# Reading a minibinder's interface with TsaB

The target is TsaB, the dimerization subunit of the tRNA threonylcarbamoyltransferase complex, from an unclassified Candidatus Peregrinibacteria organism.

Target sequence: MLTLAINTASSKTAIALLENTEIIAEDSWDAENREAEKLMPAIHNLLKKKNKNYTDIDEIYAIKGPGSFTGLRIGVTVANTLAYLLNCRLFSISAFEYWHVAGDSSVLIYAGKGGLYFSENKNSKPELLKLSEAEQILKSKKIKTVCGDITEDQKKQLKGIKFINNEKSFGEIIKTAIESLGKNTVKMIEPIYIKSPGITQNNNQQKCST

Starting 70-residue minibinder: MSEPEEIVKEIVKIVKTVIKELPKGDDVEEFIEDIMDEMERILKFFIDDEEILDRILEILERKIREILED

Co-folded model of the target and the binder:
Amino acid sequence: MLTLAINTASSKTAIALLENTEIIAEDSWDAENREAEKLMPAIHNLLKKKNKNYTDIDEIYAIKGPGSFTGLRIGVTVANTLAYLLNCRLFSISAFEYWHVAGDSSVLIYAGKGGLYFSENKNSKPELLKLSEAEQILKSKKIKTVCGDITEDQKKQLKGIKFINNEKSFGEIIKTAIESLGKNTVKMIEPIYIKSPGITQNNNQQKCST
Amino acid sequence: MSEPEEIVKEIVKIVKTVIKELPKGDDVEEFIEDIMDEMERILKFFIDDEEILDRILEILERKIREILED
Repeated sequence: MLTLAINTASSKTAIALLENTEIIAEDSWDAENREAEKLMPAIHNLLKKKNKNYTDIDEIYAIKGPGSFTGLRIGVTVANTLAYLLNCRLFSISAFEYWHVAGDSSVLIYAGKGGLYFSENKNSKPELLKLSEAEQILKSKKIKTVCGDITEDQKKQLKGIKFINNEKSFGEIIKTAIESLGKNTVKMIEPIYIKSPGITQNNNQQKCST
Repeated sequence: MSEPEEIVKEIVKIVKTVIKELPKGDDVEEFIEDIMDEMERILKFFIDDEEILDRILEILERKIREILED
């Protein structure tokens, strides 16, 4: 069984091939707004290096977000289109599910100018917070270690917080995510964009103190 | 391989899913250009006949523009 995994939701773009739960190849690169030029060639090269054809792919996993419109639309489009053309099984993973698996930790994800998504654990609903609110919650809950994808400036302001993003490769994280998540196929992945109104639970203004 | 008209129909559904939350007005032409480039890169691995490929891409672009003008 051959699995292709795709992540264009993060600051690094990554792909992996798994055969029967074993990582056989992976590649990653910085997502400098050139995902459209690089993603399909990278997938083709990964398959070629392992003497695999597109028709050998049985399953596709893709990160559905939250993520930037520019990067995420490319990965979701490729995943949906390949799954249709190959008639293979398709699965989505949220960026929160991915990062919770990556670090077994609380998660912070960039949520546009001045904001962060925070998810305490795999059972939590993500919250949209200001940086100062995130700092207070991390302190009050005594959380000192996180995973995720936020700006360097945001990391600098969260003093005393260790980010553990670099301990596992994309392939290692995806292998664990596939093993721990339910196998519910989707017909089509629907992306979750950072800048879309109404995505966060905090877009309701009922009790906002700021 | 599915017939060209069915391929276009399914890809239009995929594009609708991706643009569901796209803000109006800004970068529409750039978005269409990017999507069409992405689709051409994918479809050339599955469609050998350049005339058929060009016809599919032409019909697809027209339908995407109709969606975005609603």

The binder rests on the target mainly through two helices. In the first, Ile14 lies against the target's Thr77, Asn80, Thr81 and Met188. In the second, Ile42, Leu43, Phe45 and Phe46 cover a largely hydrophobic patch around the target's Met40, Tyr54 and Leu85. The binder's Asp34 and Glu38 form salt bridges with target Arg73.

All structures and binding effects here come from computation, not laboratory measurement. Each trial makes replacements in the template, the best binder so far.

## Trial 1: p.Glu6Phe and p.Phe45Met

The binder's Glu6, in the first helix, grazes target Tyr84, while Phe45 lies against the target's Met40, His44 and Tyr54. Evaluated for its effect on binding, this pair is predicted to be strongly unfavorable.

The binder docks differently, with Phe6 at target Ala36 and Met45 at target Met188. Flexible methionine may be a poor substitute for a flat ring, though the new phenylalanine could also favor another pose.

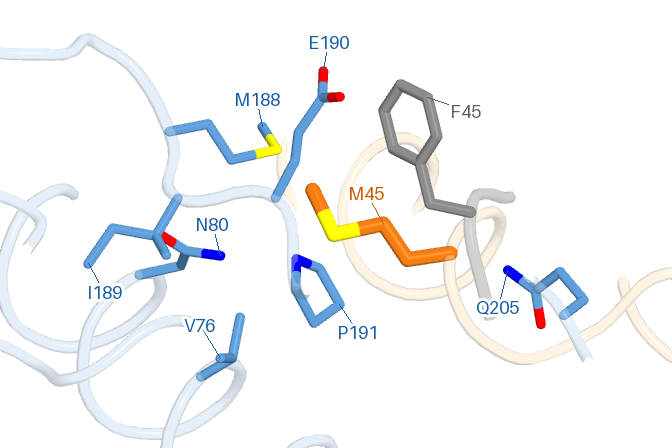
p.Phe45Met near target Met188, with the old binder laid onto the new pose; old side chains are gray, new ones orange and target residues blue. Only one of the repeated predictions is pictured each time, with dashes for its possible hydrogen bonds; only those that persist from model to model count as bonds in the text.

## Trial 2: p.Ile42Val and p.Phe45Ser

The binder's Ile42 contacts the target's Met40, Val78 and Thr81, one helical turn from Phe45. When both are shortened, contact with the target should weaken greatly.

In another altered pose, Val42 meets target Thr77 and Ser45 meets target Pro191. Removing so much hydrophobic surface probably unseats the second helix.

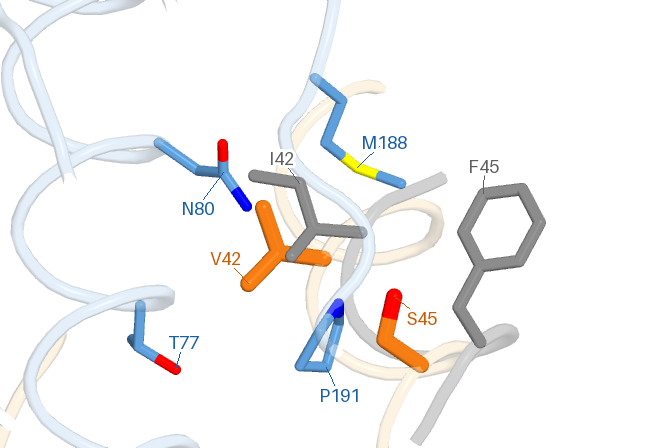
p.Ile42Val and p.Phe45Ser with target Thr77 and Pro191, the old binder laid onto the new pose.

## Trial 3: p.Glu10Asp and p.Ile42Ser

The binder's Glu10 leans on target Tyr84, and Ile42 sits in the hydrophobic patch. Computationally, the variant binds far less favorably than the template.

No reliable arrangement emerges, so there are no new contacts to read. Serine plausibly leaves a cavity and an unsatisfied hydroxyl, but the shorter Asp10 may contribute.

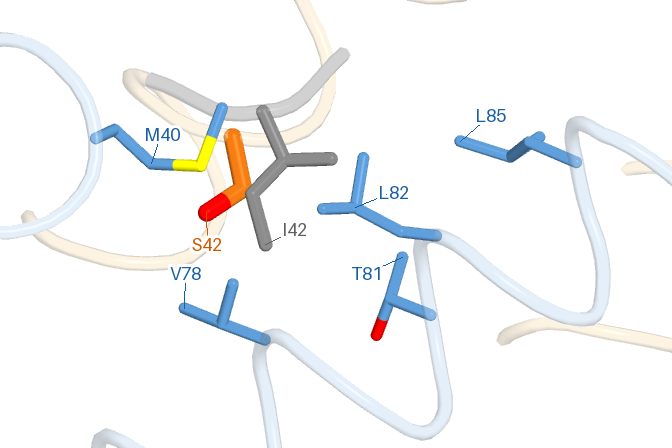
p.Ile42Ser among target Met40, Val78 and Thr81, the variant laid onto the earlier pose.

## Trial 4: p.Glu6Asp and p.Thr17Val

The binder's Glu6 is peripheral, while Thr17, further along the first helix, touches the target's Met188 and Glu190. With these replacements, predicted binding is essentially unaffected, and the template stays.

Asp6 makes a backbone hydrogen bond to target Tyr84. Val17, similar in shape to threonine, keeps the same partners, suggesting that the hydroxyl is dispensable.

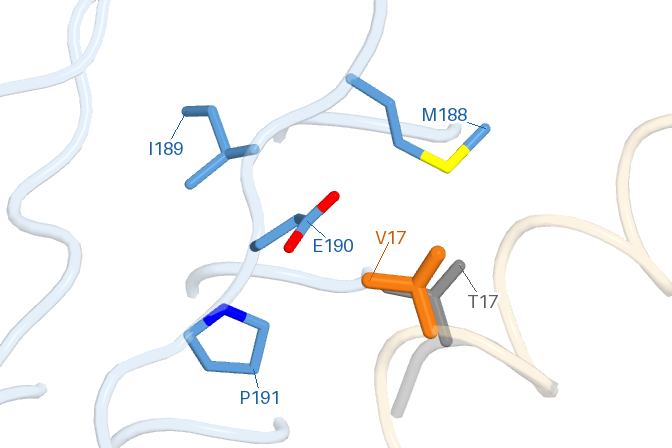
p.Thr17Val beside target Met188 and Glu190.

## Trial 5: p.Ile14Trp and p.Phe31Glu

The binder's Ile14 sits between the target's Thr77, Asn80, Thr81 and Met188; Phe31, in the second helix, meets the target's Phe69 and Arg73. The modelled interaction suffers badly.

Trp14 reaches target Tyr84 and hydrogen-bonds to target Thr81, but leaves Thr77. Glu31 loses target Phe69 and only skims Arg73. Crowding by tryptophan or loss of the phenyl ring could each outweigh the new bond.

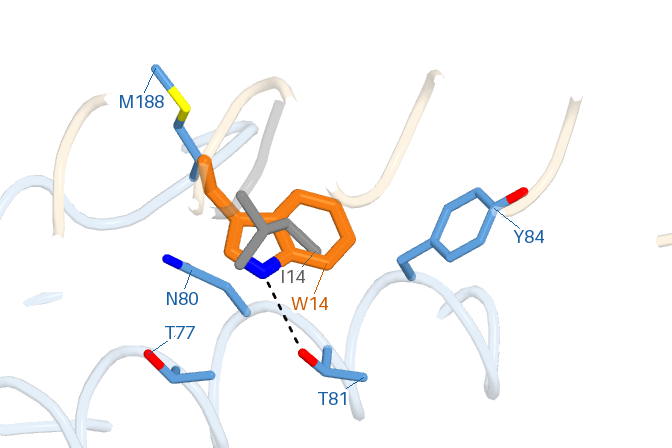
p.Ile14Trp with target Thr77, Thr81, Tyr84 and Met188.

## Trial 6: p.Asp34Glu and p.Ile42Val

The binder's Asp34 pairs with target Arg73, and Ile42 touches the target's Met40, Val78 and Thr81. Carrying both replacements, the binder forms a predicted interaction that roughly matches the template's, so neither is kept.

Glu34 preserves the salt bridge, and Val42 contacts the target's Met40, Thr81 and Leu82. A smaller hydrophobic residue seems acceptable here, which points toward Ser45 as the main problem in trial 2.

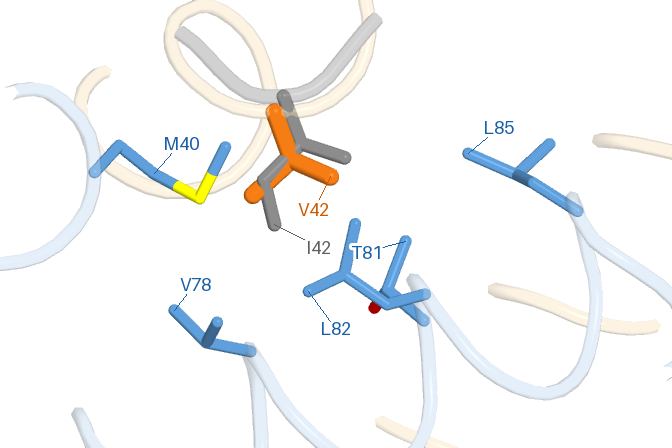
p.Ile42Val among target Met40, Thr81 and Leu82.

## Trial 7: p.Met39Asn and p.Leu43Gln

In the binder's second helix, Met39 brushes the target's Thr77 and Thr81, and Leu43 rests on target Leu85. The computed call on this pair is strongly unfavorable.

The binder shifts, Asn39 only grazes target Thr81, and Gln43 finds no lasting partner. The bridge from Asp34 to target Arg73 also breaks. Polar amides probably suit this hydrophobic face poorly, and may disturb the binder's own packing.

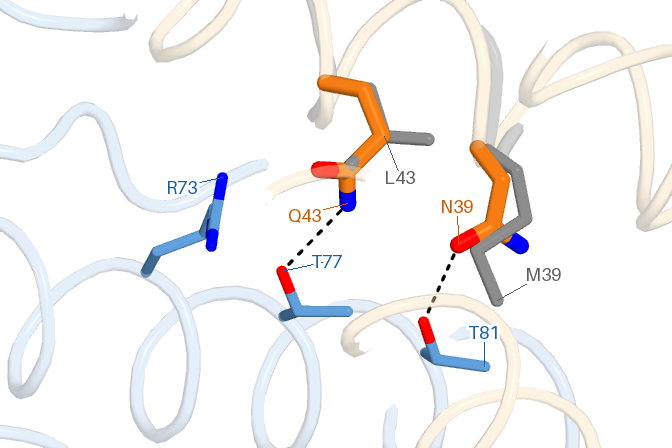
p.Leu43Gln and p.Met39Asn with target Arg73, Thr77 and Thr81, the old binder laid onto the new pose.

## Trial 8: p.Glu6Gln and p.Phe45His

The binder's Glu6 skims target Tyr84, and Phe45 covers the target's Met40, His44 and Tyr54. With these replacements applied, contact with the target should weaken sharply.

The binder relocates, placing Gln6 at target Ala36 and His45 by the target's Met188, Glu190 and Pro191. Histidine keeps a ring, but perhaps one too small and polar for the original site.

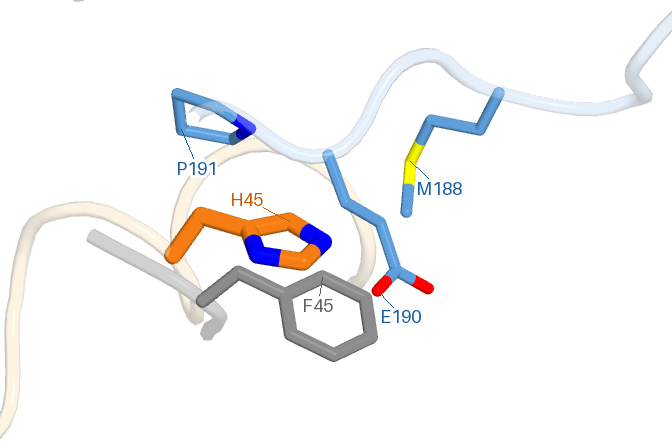
p.Phe45His with target Met188, Glu190 and Pro191, the old binder laid onto the new pose.

## Trial 9: p.Val18Met and p.Asp34Glu

The binder's Val18, late in the first helix, touches the target's Arg73 and Thr77, and its backbone hydrogen-bonds to target Tyr193. Asp34 bridges to the same arginine. Computationally, the variant binds comparably to the template, which stays.

Met18 retains the backbone bond and meets the target's Arg73, Val76 and Pro191, while Glu34 keeps the bridge. There is apparently room for longer side chains, without a clear reward.

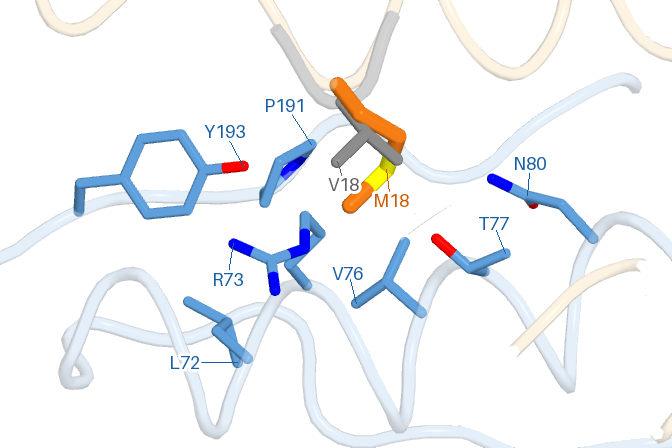
p.Val18Met among target Arg73, Val76, Pro191 and Tyr193.

## Trial 10: p.Val18Leu and p.Lys20Glu

The binder's Val18 lies by the target's Arg73 and Thr77, and Lys20, in the following loop, forms a salt bridge with target Glu190. Predicted binding is about the same, and neither replacement is retained.

Leu18 contacts the target's Arg73 and Val76, whereas Glu20 has no consistent partner. The lost bridge may be worth little, or be offset as the binder's Ile35, Met39 and Ile42 gain contacts.

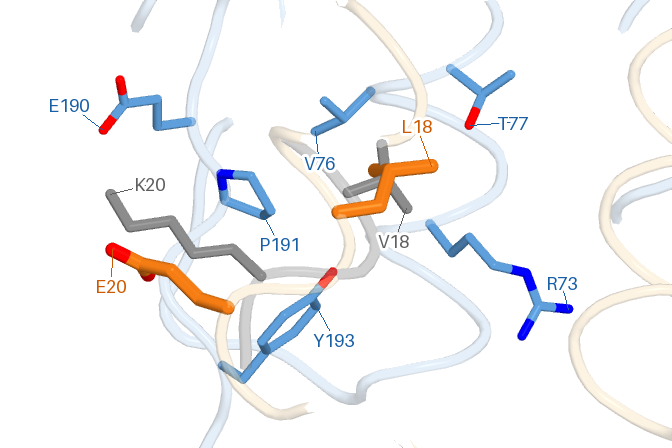
p.Val18Leu and p.Lys20Glu with target Arg73, Val76 and Glu190.

## Trial 11: p.Glu10Leu and p.Asp34Gln

The binder's Glu10 touches target Tyr84, and Asp34 offers its charge to target Arg73. The computed interaction with this variant suffers severely.

The pose moves: Leu10 meets the target's Ile74, Thr77 and Val78, while Gln34 makes a backbone hydrogen bond to target Tyr84. Both bridges to target Arg73 disappear. Losing the charge may loosen the original placement, or leucine may draw the binder elsewhere.

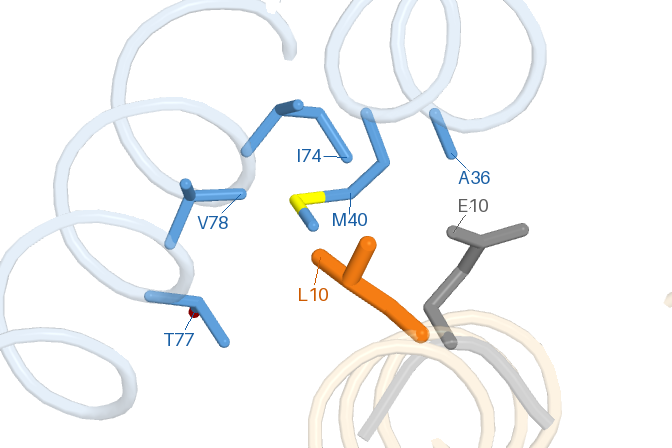
p.Glu10Leu with target Ile74, Thr77 and Val78, the old binder laid onto the new pose.

## Trial 12: p.Asp34Glu and p.Glu38Gln

The binder's Asp34 and Glu38 both pair with target Arg73, and Glu38 also touches target Ala36. Carrying these replacements, the binder forms a stronger predicted interaction and becomes the template.

Glu34 holds the bridge and adds the target's Ala36 and Ile74. Gln38 hydrogen-bonds to the backbone of target Ile74 and lies against the target's Ile74, Thr77 and Val78. A neutral residue is probably easier to bury there. Glu34 brought no gain in earlier pairings, which implicates Gln38, although the two may cooperate.

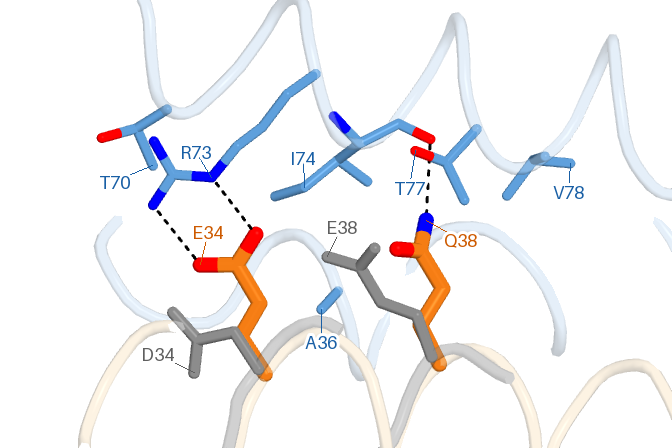
p.Glu38Gln and p.Asp34Glu with target Arg73, Ile74, Thr77 and Val78.

## Trial 13: p.Glu21Leu and p.Gln38Thr

The binder's loop residue Glu21 forms a salt bridge with target Lys195, while Gln38 engages the target's Ile74, Thr77 and Val78. The predicted effect on binding is favorable, and both replacements enter the template.

Leu21 nestles among the target's Phe69, Leu72, Arg73, Pro191 and Tyr193, with its backbone hydrogen-bonded to Arg73. Thr38 keeps only a contact with target Ile74, and Val18 loses its bond to target Tyr193. Burying leucine plausibly outweighs these losses, though neither replacement is tested alone.

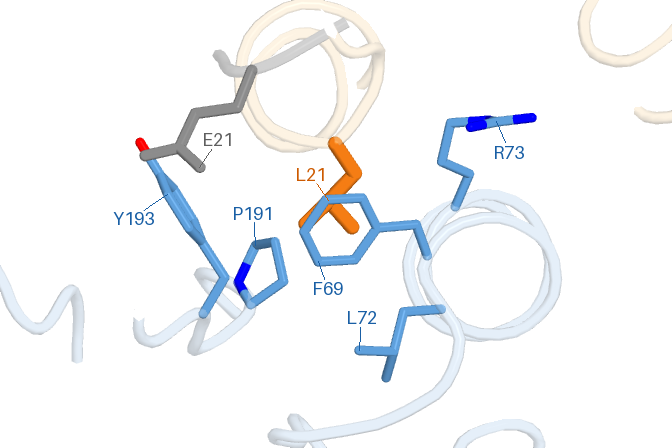
p.Glu21Leu among target Phe69, Leu72, Arg73, Pro191 and Tyr193, the old binder laid onto the new pose.

## Trial 14: p.Ile14Leu and p.Val18Leu

The binder's Ile14 contacts the target's Thr77, Asn80, Thr81 and Met188, while Val18 now touches the target's Arg73 and Val76. When both become leucine, contact with the target should weaken.

Leu14 loses both threonines, Leu18 trades target Val76 for Pro191, and Leu21 slips off the target's Phe69 and Leu72. Isoleucine's branching may fit position 14 better. Alternatively, Leu18, tolerated earlier, may now crowd Leu21.

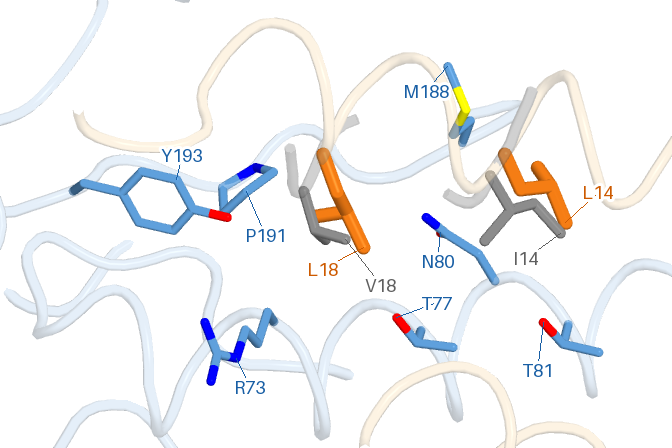
p.Val18Leu and p.Ile14Leu with target Arg73, Thr77, Thr81 and Pro191.

## Trial 15: p.Glu6Asp and p.Phe45His

The binder's Glu6 still grazes target Tyr84, and Phe45 still meets the target's Met40, His44 and Tyr54. Computationally, this variant binds much less favorably than the template.

Asp6 makes no persistent contact. His45 stays by the target's His44 and Tyr54 but loses Met40, and distant contacts loosen too. Since Asp6 was tolerated in trial 4, histidine is the likelier cause.

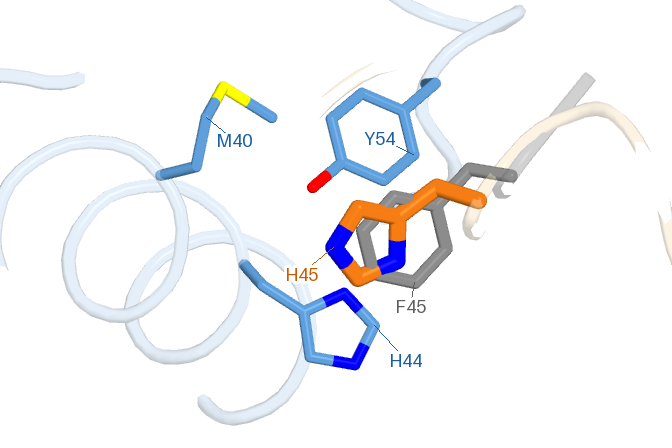
p.Phe45His with target Met40, His44 and Tyr54.

## Trial 16: p.Thr17Glu and p.Leu22Ile

The binder's Thr17 touches the target's Met188 and Glu190, while Leu22, in the loop, now just brushes target Arg73. Expected binding is largely unaffected, so the template stands.

Ile22 remains marginal. Glu17 keeps target Met188 but brings its negative charge near target Glu190, and Phe45 loses target Met40. The contacts do not explain why this costs so little.

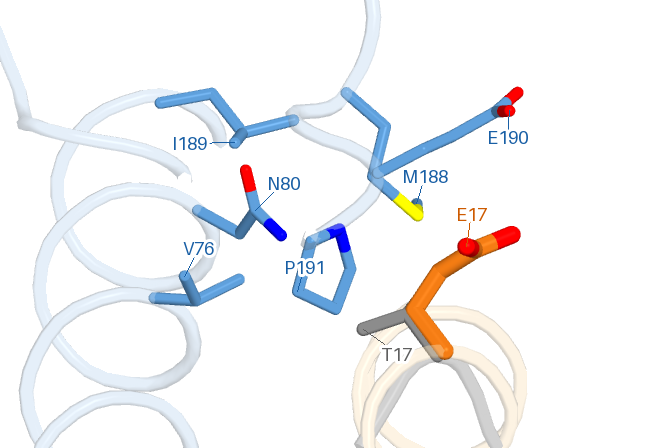
p.Thr17Glu beside target Met188 and Glu190.

## What the predictions favor

The best design comes from trial 13 and carries p.Glu21Leu, p.Asp34Glu and p.Glu38Thr relative to the start. It is predicted to bind better than the starting design, with a confidently modelled interface.

Final sequence: MSEPEEIVKEIVKIVKTVIKLLPKGDDVEEFIEEIMDTMERILKFFIDDEEILDRILEILERKIREILED

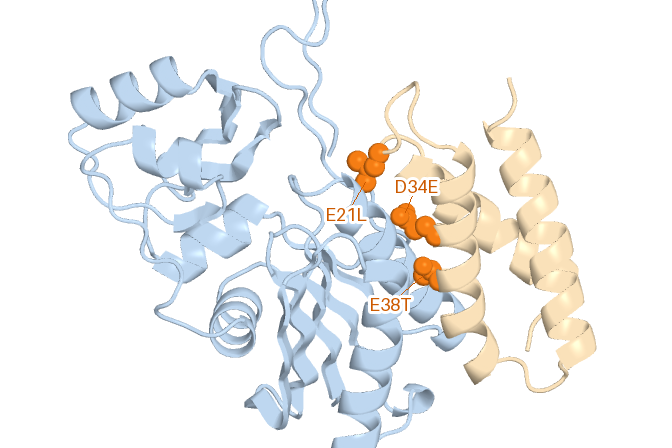
The final complex, with the target pale blue, the binder pale orange and side chains that differ from the start as orange spheres.

The predictions favor a hydrophobic face on the binder's second helix: phenylalanine at 45 against the target's Met40, His44 and Tyr54, isoleucine or valine at 42, and nonpolar residues at 39 and 43. The binder's Phe46, never varied, extends this face to the target's Leu82, Leu85 and Leu86.

Around target Arg73, they favor an acid at binder position 34, a neutral residue at 38, and leucine at 21 reaching between the target's Phe69 and Tyr193. Isoleucine appears best of the residues tried at binder position 14, while 17, 20 and 22 seem more forgiving.

Because replacements come in pairs, these assignments are inferences. The predictions argue against replacing the binder's Phe45, making its hydrophobic face polar or reshaping Ile14, and more tentatively against giving up Glu10 or Phe31.